# Reading a minibinder interface on an ArsR-type domain

An arginine in a loop, offering a positive charge, hydrogen-bond donors and a long stem to lean on, marks this site on an HTH arsR-type domain-containing protein from Verrucomicrobiales. Every structure and outcome here is a model's prediction, not a laboratory measurement.

Target sequence: MPADTVYAALGEPTRRRILQILSDGQPRTAGVLAGMVSKRLDATLKHLVGLRKAALVITADNTVDGRRQLYLLNPVIPVKPSAAGGRELDFGYCLMRC

Starting minibinder, 81 residues: SNLSDAEYIALVIAIIKKIIEELKKIHEAKKAANGGGDEEEEEDEDDIEFLELHADDIDSPDDAKSALKHARAIHKKFLKQ

Modelled complex:
């Protein structure tokens, strides 16, 4: 992952919150994520496009709803338990604690 | 007899899909003329992706109105380029 692209994404608080939510490995729709970050659907989708371009998030087929995409943390990002009981995402250049 | 929310949403999705088809034609014509790979081409691709994802996630009349507004704005942008 290009360092500048990752730093730009991590500089935005809503994008960090989306990554924290997705760090549990559970796939979610944009509508669910929008509710969880208290943002409008259109704003959330713009964040998700940015995160996908940064290779931080991927999409998957939704077998329950063939129309809506599911969003996941990119599995190439290592996630490990934190000593404080949360999770740590390892972007190579920096760590993000959830 | 007004349209139901579901009928309104379905109508808006159909309109947006027609707009997206037109944007793809404009985009492909620009690619053929310019040889591809510039910043405008990447921005056009992002705009099209956003509209597709938005239309797929419409769950209310308010979502439909927002998605249509974005599609119209992006269509105007493509026509001016």
């Amino acid at each position: 992952m290009p360092a500048d692209t990752v730093y730009a994404a991590l500089g935005e608080p809503t994008r960090r919150r989306i990554l924290q939510i997705l760090s549990d490995g559970q796939p979610r729709t944009a509508g669910v994520l929008a509710g969880m970050v208290s943002k409008r659907l259109d704003a959330t989708l713009k964040h998700l496009v940015g995160l996908r371009k940064a290779a931080l998030v991927i999409t998957a087929d939704n077998t329950v709803d063939g129309r809506r995409q599911l969003y996941l943390l990119n599995p190439v990002i290592p996630v490990k338990p934190s000593a404080a009981g949360g999770r740590e995402l390892d972007f190579g250049y920096c760590l993000m604690r959830c | 007899s007004n349209l139901s929310d579901a009928e309104y949403i379905a109508l808006v999705i159909a309109i947006i899909k027609k707009i997206i088809e037109e944007l793809k034609k404009i985009h492909e014509a620009k690619k053929a003329a310019n040889g591809g790979g510039d910043e405008e081409e990447e921005e056009d691709e992002d705009d099209i992706e956003f509209l597709e994802l938005h239309a797929d996630d419409i769950d209310s009349p308010d979502d439909a109105k927002s998605a249509l507004k974005h599609a119209r704005a992006i269509h105007k942008k493509f026509l001016k380029q």

That arginine is target R67. The end of the binder's second helix and the following loop meet it and target R68. The rest of that helix crosses target L41, L45, R52 and K53, while the third helix reaches target D42.

Each round alters the baseline, the best design so far. Residues belong to the binder unless labelled as the target's.

## The second helix and its neighbours

Round 1. What does L53->M + D59->N + H70->M do?

Prediction: The design is less likely to bind, by the model. In the baseline, L53 rests on target Q69, D59 forms a salt bridge with target R68, and H70 hydrogen-bonds to target D42. The variant has no reliable placement. Losing the polar pairings may matter, but the three effects cannot be separated.

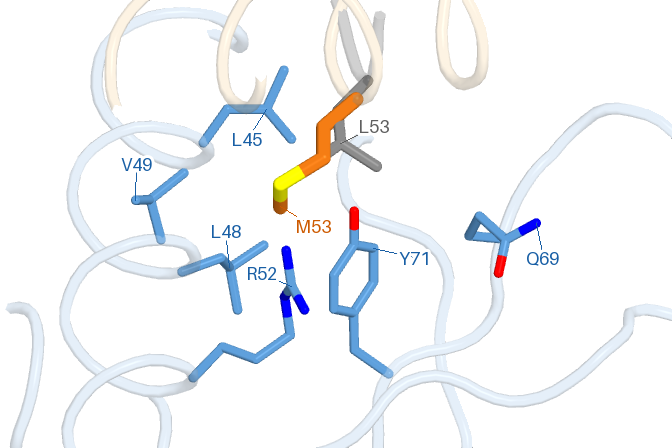
L53->M near target L45, Q69 and Y71, with the old side chain gray, the new one orange and target residues blue. Here and below, any dashes link polar atoms that lie close in one sampled model; the text goes by what most predictions agree on, which may be fewer bonds.

Round 2. How does E49->S fare alone?

Prediction: Binding is about as likely as before, by the model, and the baseline stays. E49 lies against target R52 in a salt bridge, whereas serine only grazes target V49 and R52. That charge pair appears dispensable here.

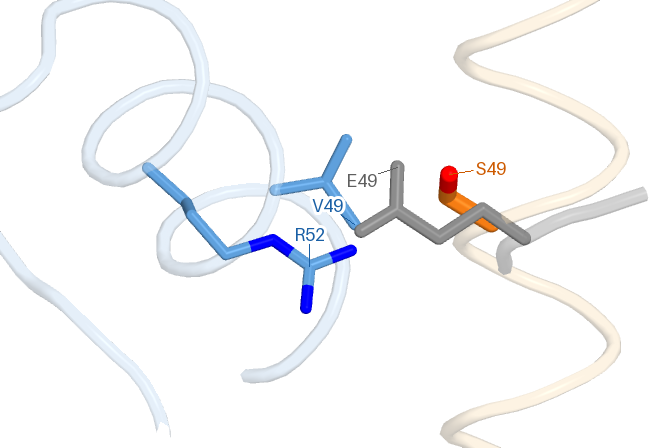
E49->S beside target V49 and R52.

Round 3. What follows from I58->K in the loop?

Prediction: The model finds binding far less likely. I58 has a backbone hydrogen bond with target R67, and the lysine variant cannot be placed with confidence. A positive charge near the target's arginines is a plausible cause.

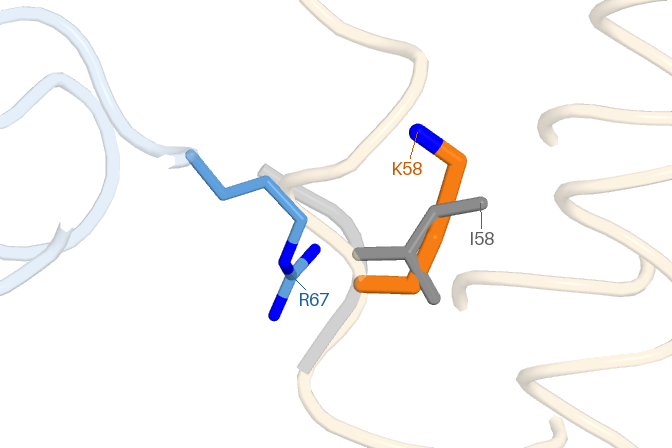
I58->K near target R67, overlaid on the earlier design's pose.

Round 4. What about E49->I + F50->R + D56->E?

Prediction: This variant is far less likely to bind, by the model. E49 pairs with target R52, F50 covers target D42, L45 and K46, and D56 leans on target R67. No dependable new contacts emerge. Arginine may suit the phenylalanine's partly greasy patch poorly, though it is not tested alone.

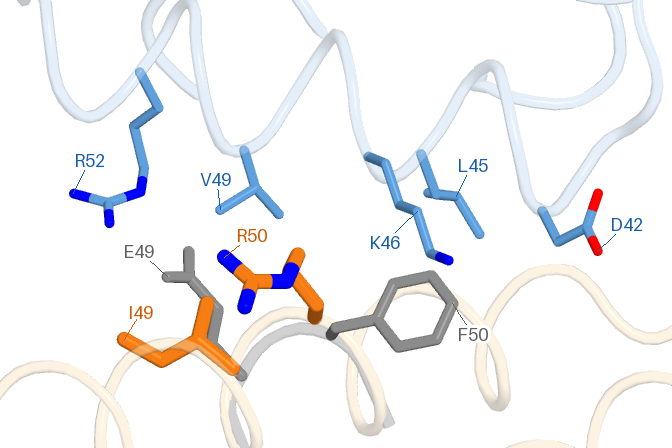
F50->R + E49->I overlaid on the earlier pose, near target L45, K46 and R52.

Round 5. Where does L53->V + D57->S + I58->D lead?

Prediction: Binding becomes less likely, by the model. The original residues touch target Q69, target L41 and R68, and target R67, respectively. Shorter side chains at 53 and 57 might leave gaps, but the variant's position is too uncertain to tell.

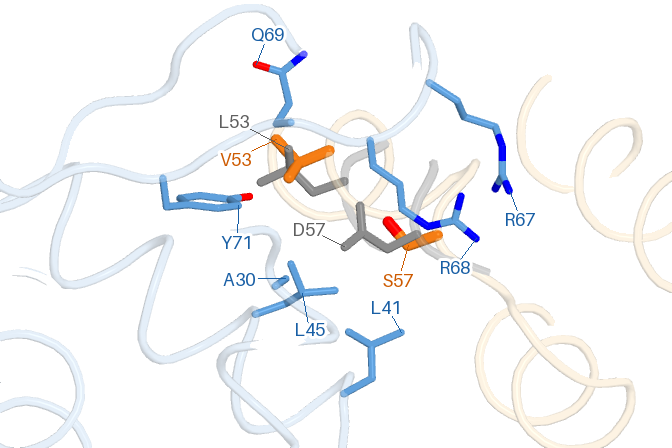
D57->S + L53->V overlaid on the earlier pose, near target L41, R68 and Q69.

## The flanks and the approach to the loop

Round 6. What happens with D46->A + D63->F?

Prediction: The modelled chance of binding falls sharply. D46 forms a salt bridge with target K53, and D63, on the third helix, sits against target L41. Alanine cannot keep that bridge and phenylalanine may crowd the leucine, but no trustworthy structure settles the matter.

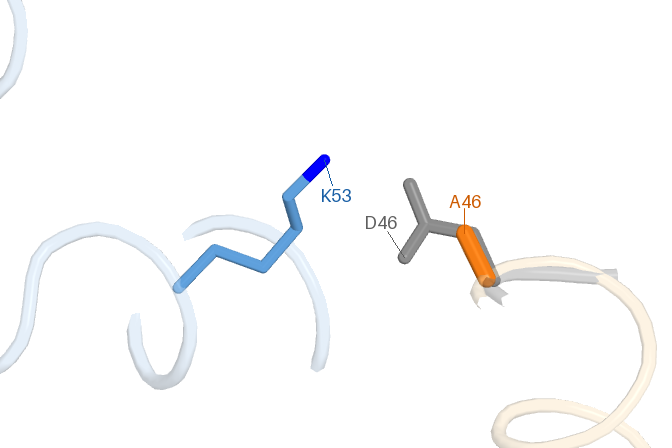
D46->A beside target K53, overlaid on the earlier pose.

Round 7. And D46->S + D59->N + D63->Q?

Prediction: By the model, this design is far less likely to bind. It gives up acids that face target K53, R68 and L41, respectively, and finds no clear seat. Shedding so much negative charge near a basic site could be responsible, as could one substitution alone.

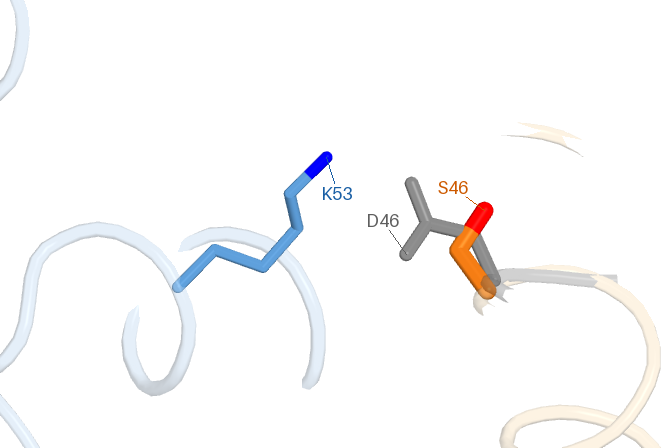
D46->S beside target K53, overlaid on the earlier pose.

Round 8. How does I13->Q + E49->R + D57->L compare?

Prediction: Binding is much less likely, by the model. I13, on the first helix, only brushes target R67, while E49 pairs with target R52 and D57 nestles against target L41 and R68. The new arrangement is unresolved. Arginine at 49 might repel target R52, a different matter from simply removing a charge.

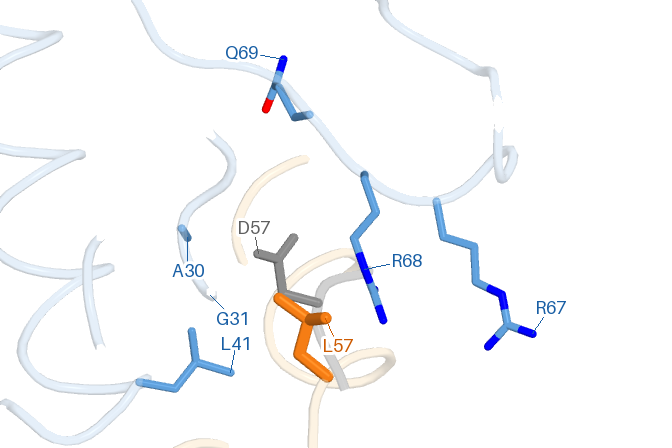
D57->L among target L41, R67 and R68.

Round 9. What does H70->D do by itself?

Prediction: It leaves the design less likely to bind, by the model. Histidine hydrogen-bonds to target D42, whereas aspartate would set one acid against another. Repulsion is a reasonable inference, although the variant has no reliable placement.

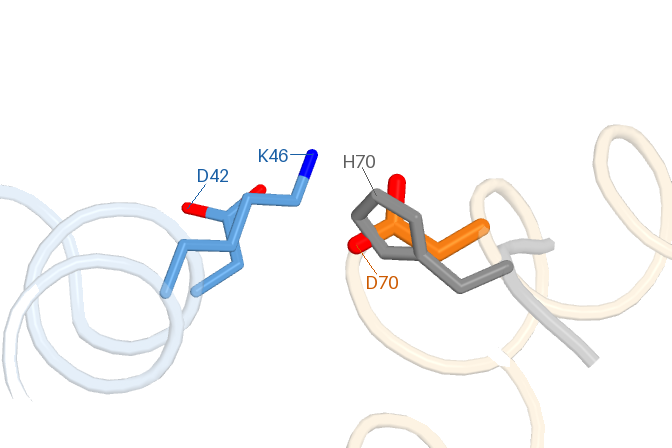
H70->D near target D42 and K46.

Round 10. What comes of D63->N + H70->F?

Prediction: The model makes binding far less likely. D63 touches target L41 and H70 bonds to target D42, but their replacements' contacts are uncertain. Phenylalanine cannot supply that hydrogen bond, which may contribute alongside the change at 63.

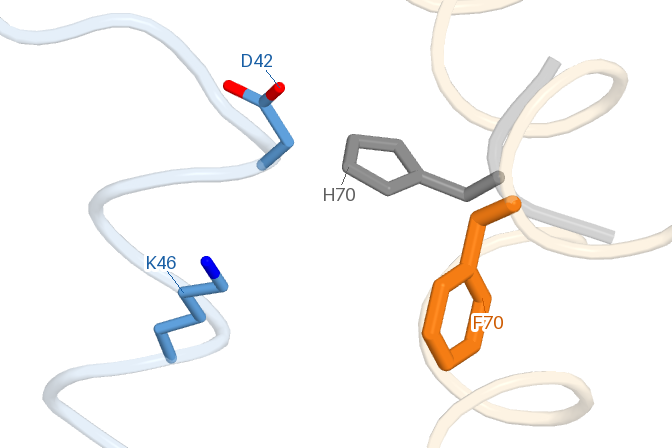
H70->F near target D42 and K46.

Round 11. How about F50->W + D63->L?

Prediction: This pair is less likely to bind, by the model. F50 lies over target L45 and its neighbours, and D63 adjoins target L41. The bulkier, hydrophobic replacements yield no convincing complex, suggesting that fit matters more than added greasy surface.

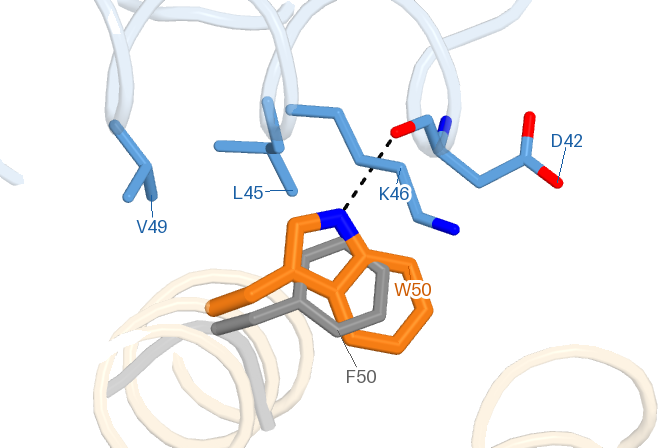
F50->W near target D42, L45 and K46.

Round 12. What does D46->S do alone?

Prediction: The design is more likely to bind, by the model, and becomes the baseline. The salt bridge to target K53 gives way to a hydrogen bond, so a small polar group seems sufficient. This points to the substitutions at 59 and 63, or their combination with serine, as the trouble in round 7.

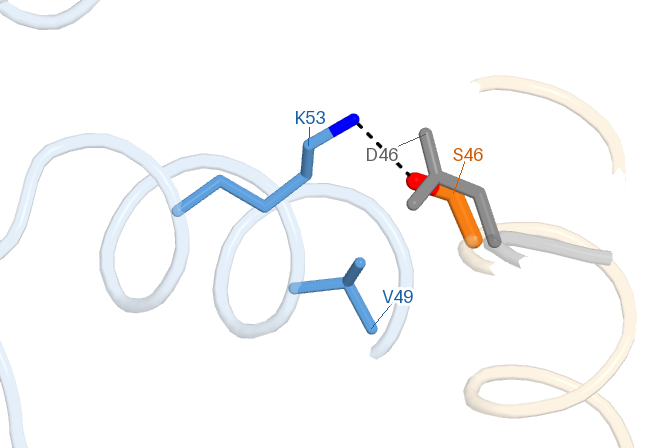
D46->S beside target V49 and K53.

## Around the target's arginines

Round 13. What is the effect of D57->P?

Prediction: Binding is far less likely, by the model. D57 meets target L41 and R68 at the end of the second helix. Proline lacks a backbone NH and restricts the chain, so it may distort this turn, though no firm structure shows that.

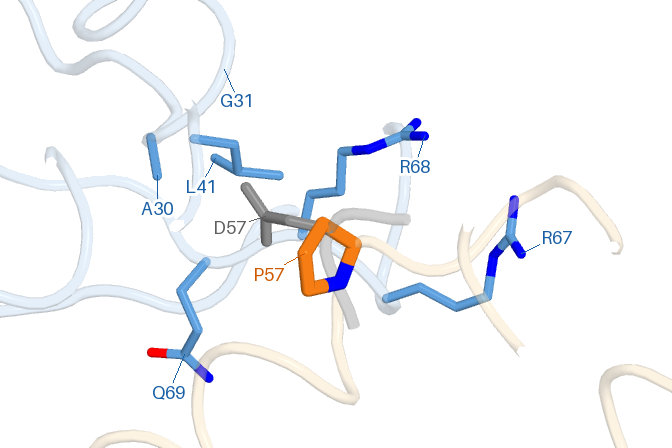
D57->P among target L41, R67 and R68.

Round 14. Where does F50->W + D56->W leave the design?

Prediction: It is much less likely to bind, by the model. F50 covers target L45, and D56 has a backbone hydrogen bond with target R67. The new contacts are undetermined. Both designs with W50 lose ground, hinting at crowding, but neither isolates it.

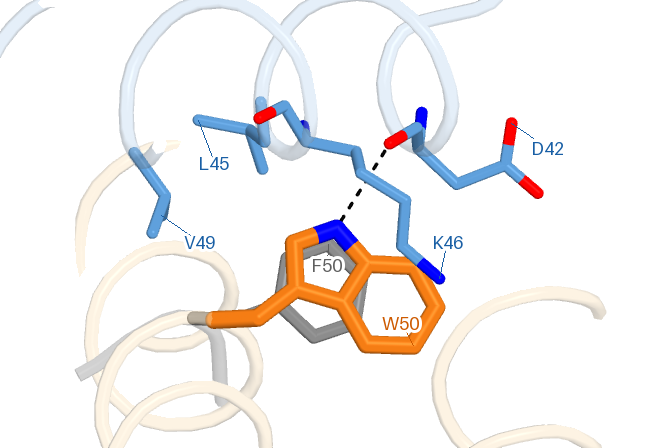
F50->W near target L45, K46 and V49.

Round 15. What happens with K17->E + D57->N + I58->M?

Prediction: By the model, binding is far more likely, and all three substitutions enter the baseline. K17, on the first helix, has no steady partner, but E17 forms a salt bridge with target R67. N57 keeps the packing against target L41 but not target R68, and the backbone hydrogen bond at 58 moves from target R67 to target R68.

Nearby, D56 trades its backbone bond with target R67 for a salt bridge, L53 gains contact with target L45, and H54 leaves target L41. The charge reversal at 17 is an appealing explanation, but the credit belongs to the set.

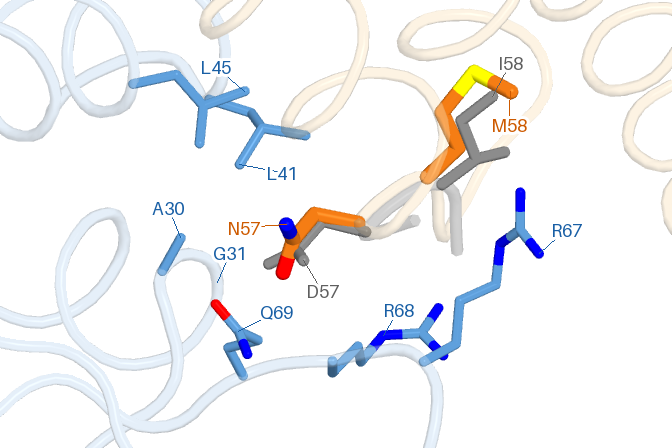
D57->N + I58->M among target L41, R67 and R68.

Round 16. How does E42->Q + E49->Q + H54->L fare?

Prediction: The variant is less likely to bind, by the model. Q42 loses a backbone hydrogen bond with target K53, and Q49 loses the salt bridge with target R52. L54 still touches target D42 and L45, and N57 gains contact with target L45. Leucine may suit the acidic neighbour less well than histidine, but the contacts single out no cause.

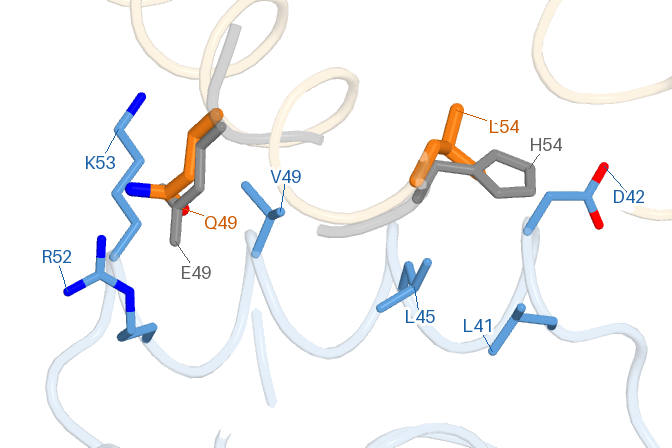
H54->L + E49->Q near target D42, L45 and R52.

Round 17. What about E42->L + D56->G?

Prediction: The modelled likelihood of binding drops steeply. L42 merely skims target K53. Glycine gives up the packing and salt bridge with target R67, and E17 loses its bridge to that arginine too. A side chain at 56 may help hold the arginine in place, and glycine may also loosen the helix.

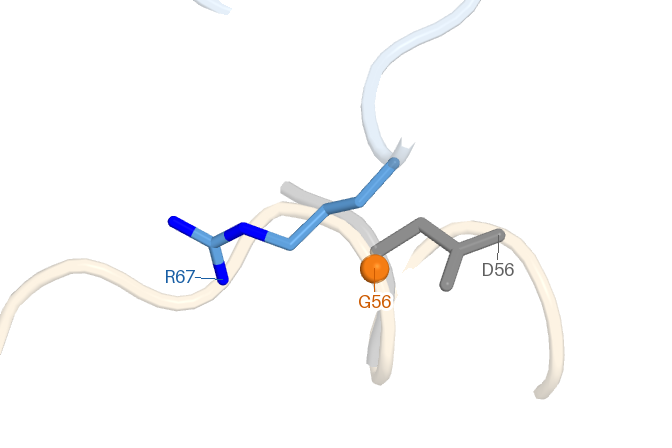
D56->G beside target R67.

Round 18. What follows from E49->N + A55->K?

Prediction: Binding is far less likely, by the model. E49 contacts target V49 and R52, A55 lightly touches target R67, and the variant cannot be reliably positioned. Since serine is tolerated at 49 in an earlier baseline, suspicion falls on placing lysine near target R67, without proof.

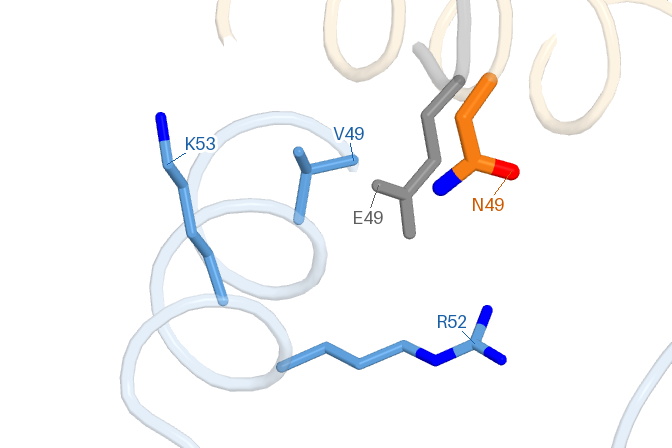
E49->N near target V49, R52 and K53.

Round 19. What does E42->Q + D56->N do?

Prediction: The design is more likely to bind, by the model, and becomes the baseline. Q42 loses the backbone bond and only grazes target K53. N56 stays against target R67, replacing the salt bridge with a hydrogen bond. With E17 supplying a charge partner, a neutral amide may suffice, though neither substitution is tested alone.

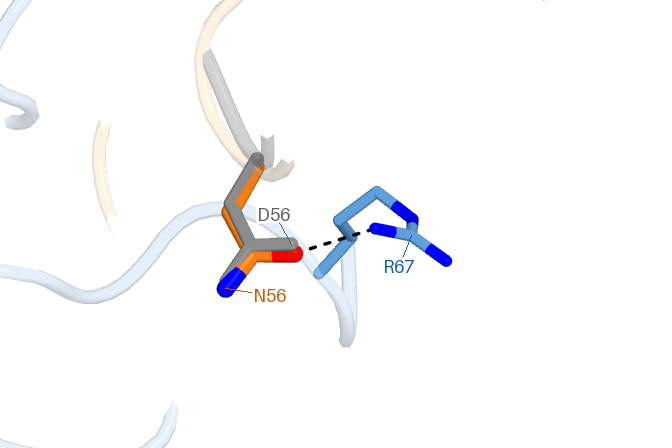
D56->N beside target R67.

## The whole interface

The best design comes from round 19 and carries K17->E + E42->Q + D46->S + D56->N + D57->N + I58->M. By the model, it is far more likely to bind than the start, with a confidently predicted interface.

Final sequence: SNLSDAEYIALVIAIIEKIIEELKKIHEAKKAANGGGDEEEQEDESDIEFLELHANNMDSPDDAKSALKHARAIHKKFLKQ

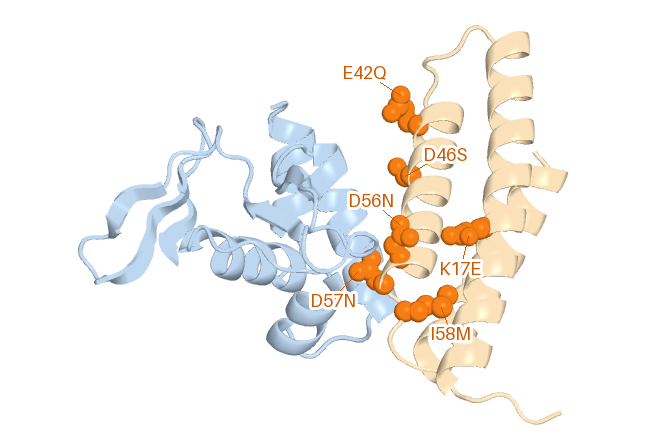
The final complex, with the target pale blue, the binder pale orange and side chains that differ from the start as orange spheres.

The predictions favor surrounding target R67 and R68 with acidic and polar partners: salt bridges from E17 and D59, a hydrogen bond from N56, and backbone bonds at A55 and M58. Beside them, F50, L53 and H54 cover target L45, while N57 and D63 rest on target L41. Target D42 takes hydrogen bonds from S66 and H70.

The flank appears less dependent on charge. Serine is tolerated at 49 and favored at 46, although the bond from S46 to target K53 is not among the final contacts.

The predictions argue most directly against lysine at 58, proline at 57 and aspartate at 70. With less certainty, because the substitutions come in groups, they also discourage positive charge at 49, 50 or 55, tryptophan at 50 or 56, glycine at 56, and hydrophobic replacements at 54, 63 or 70.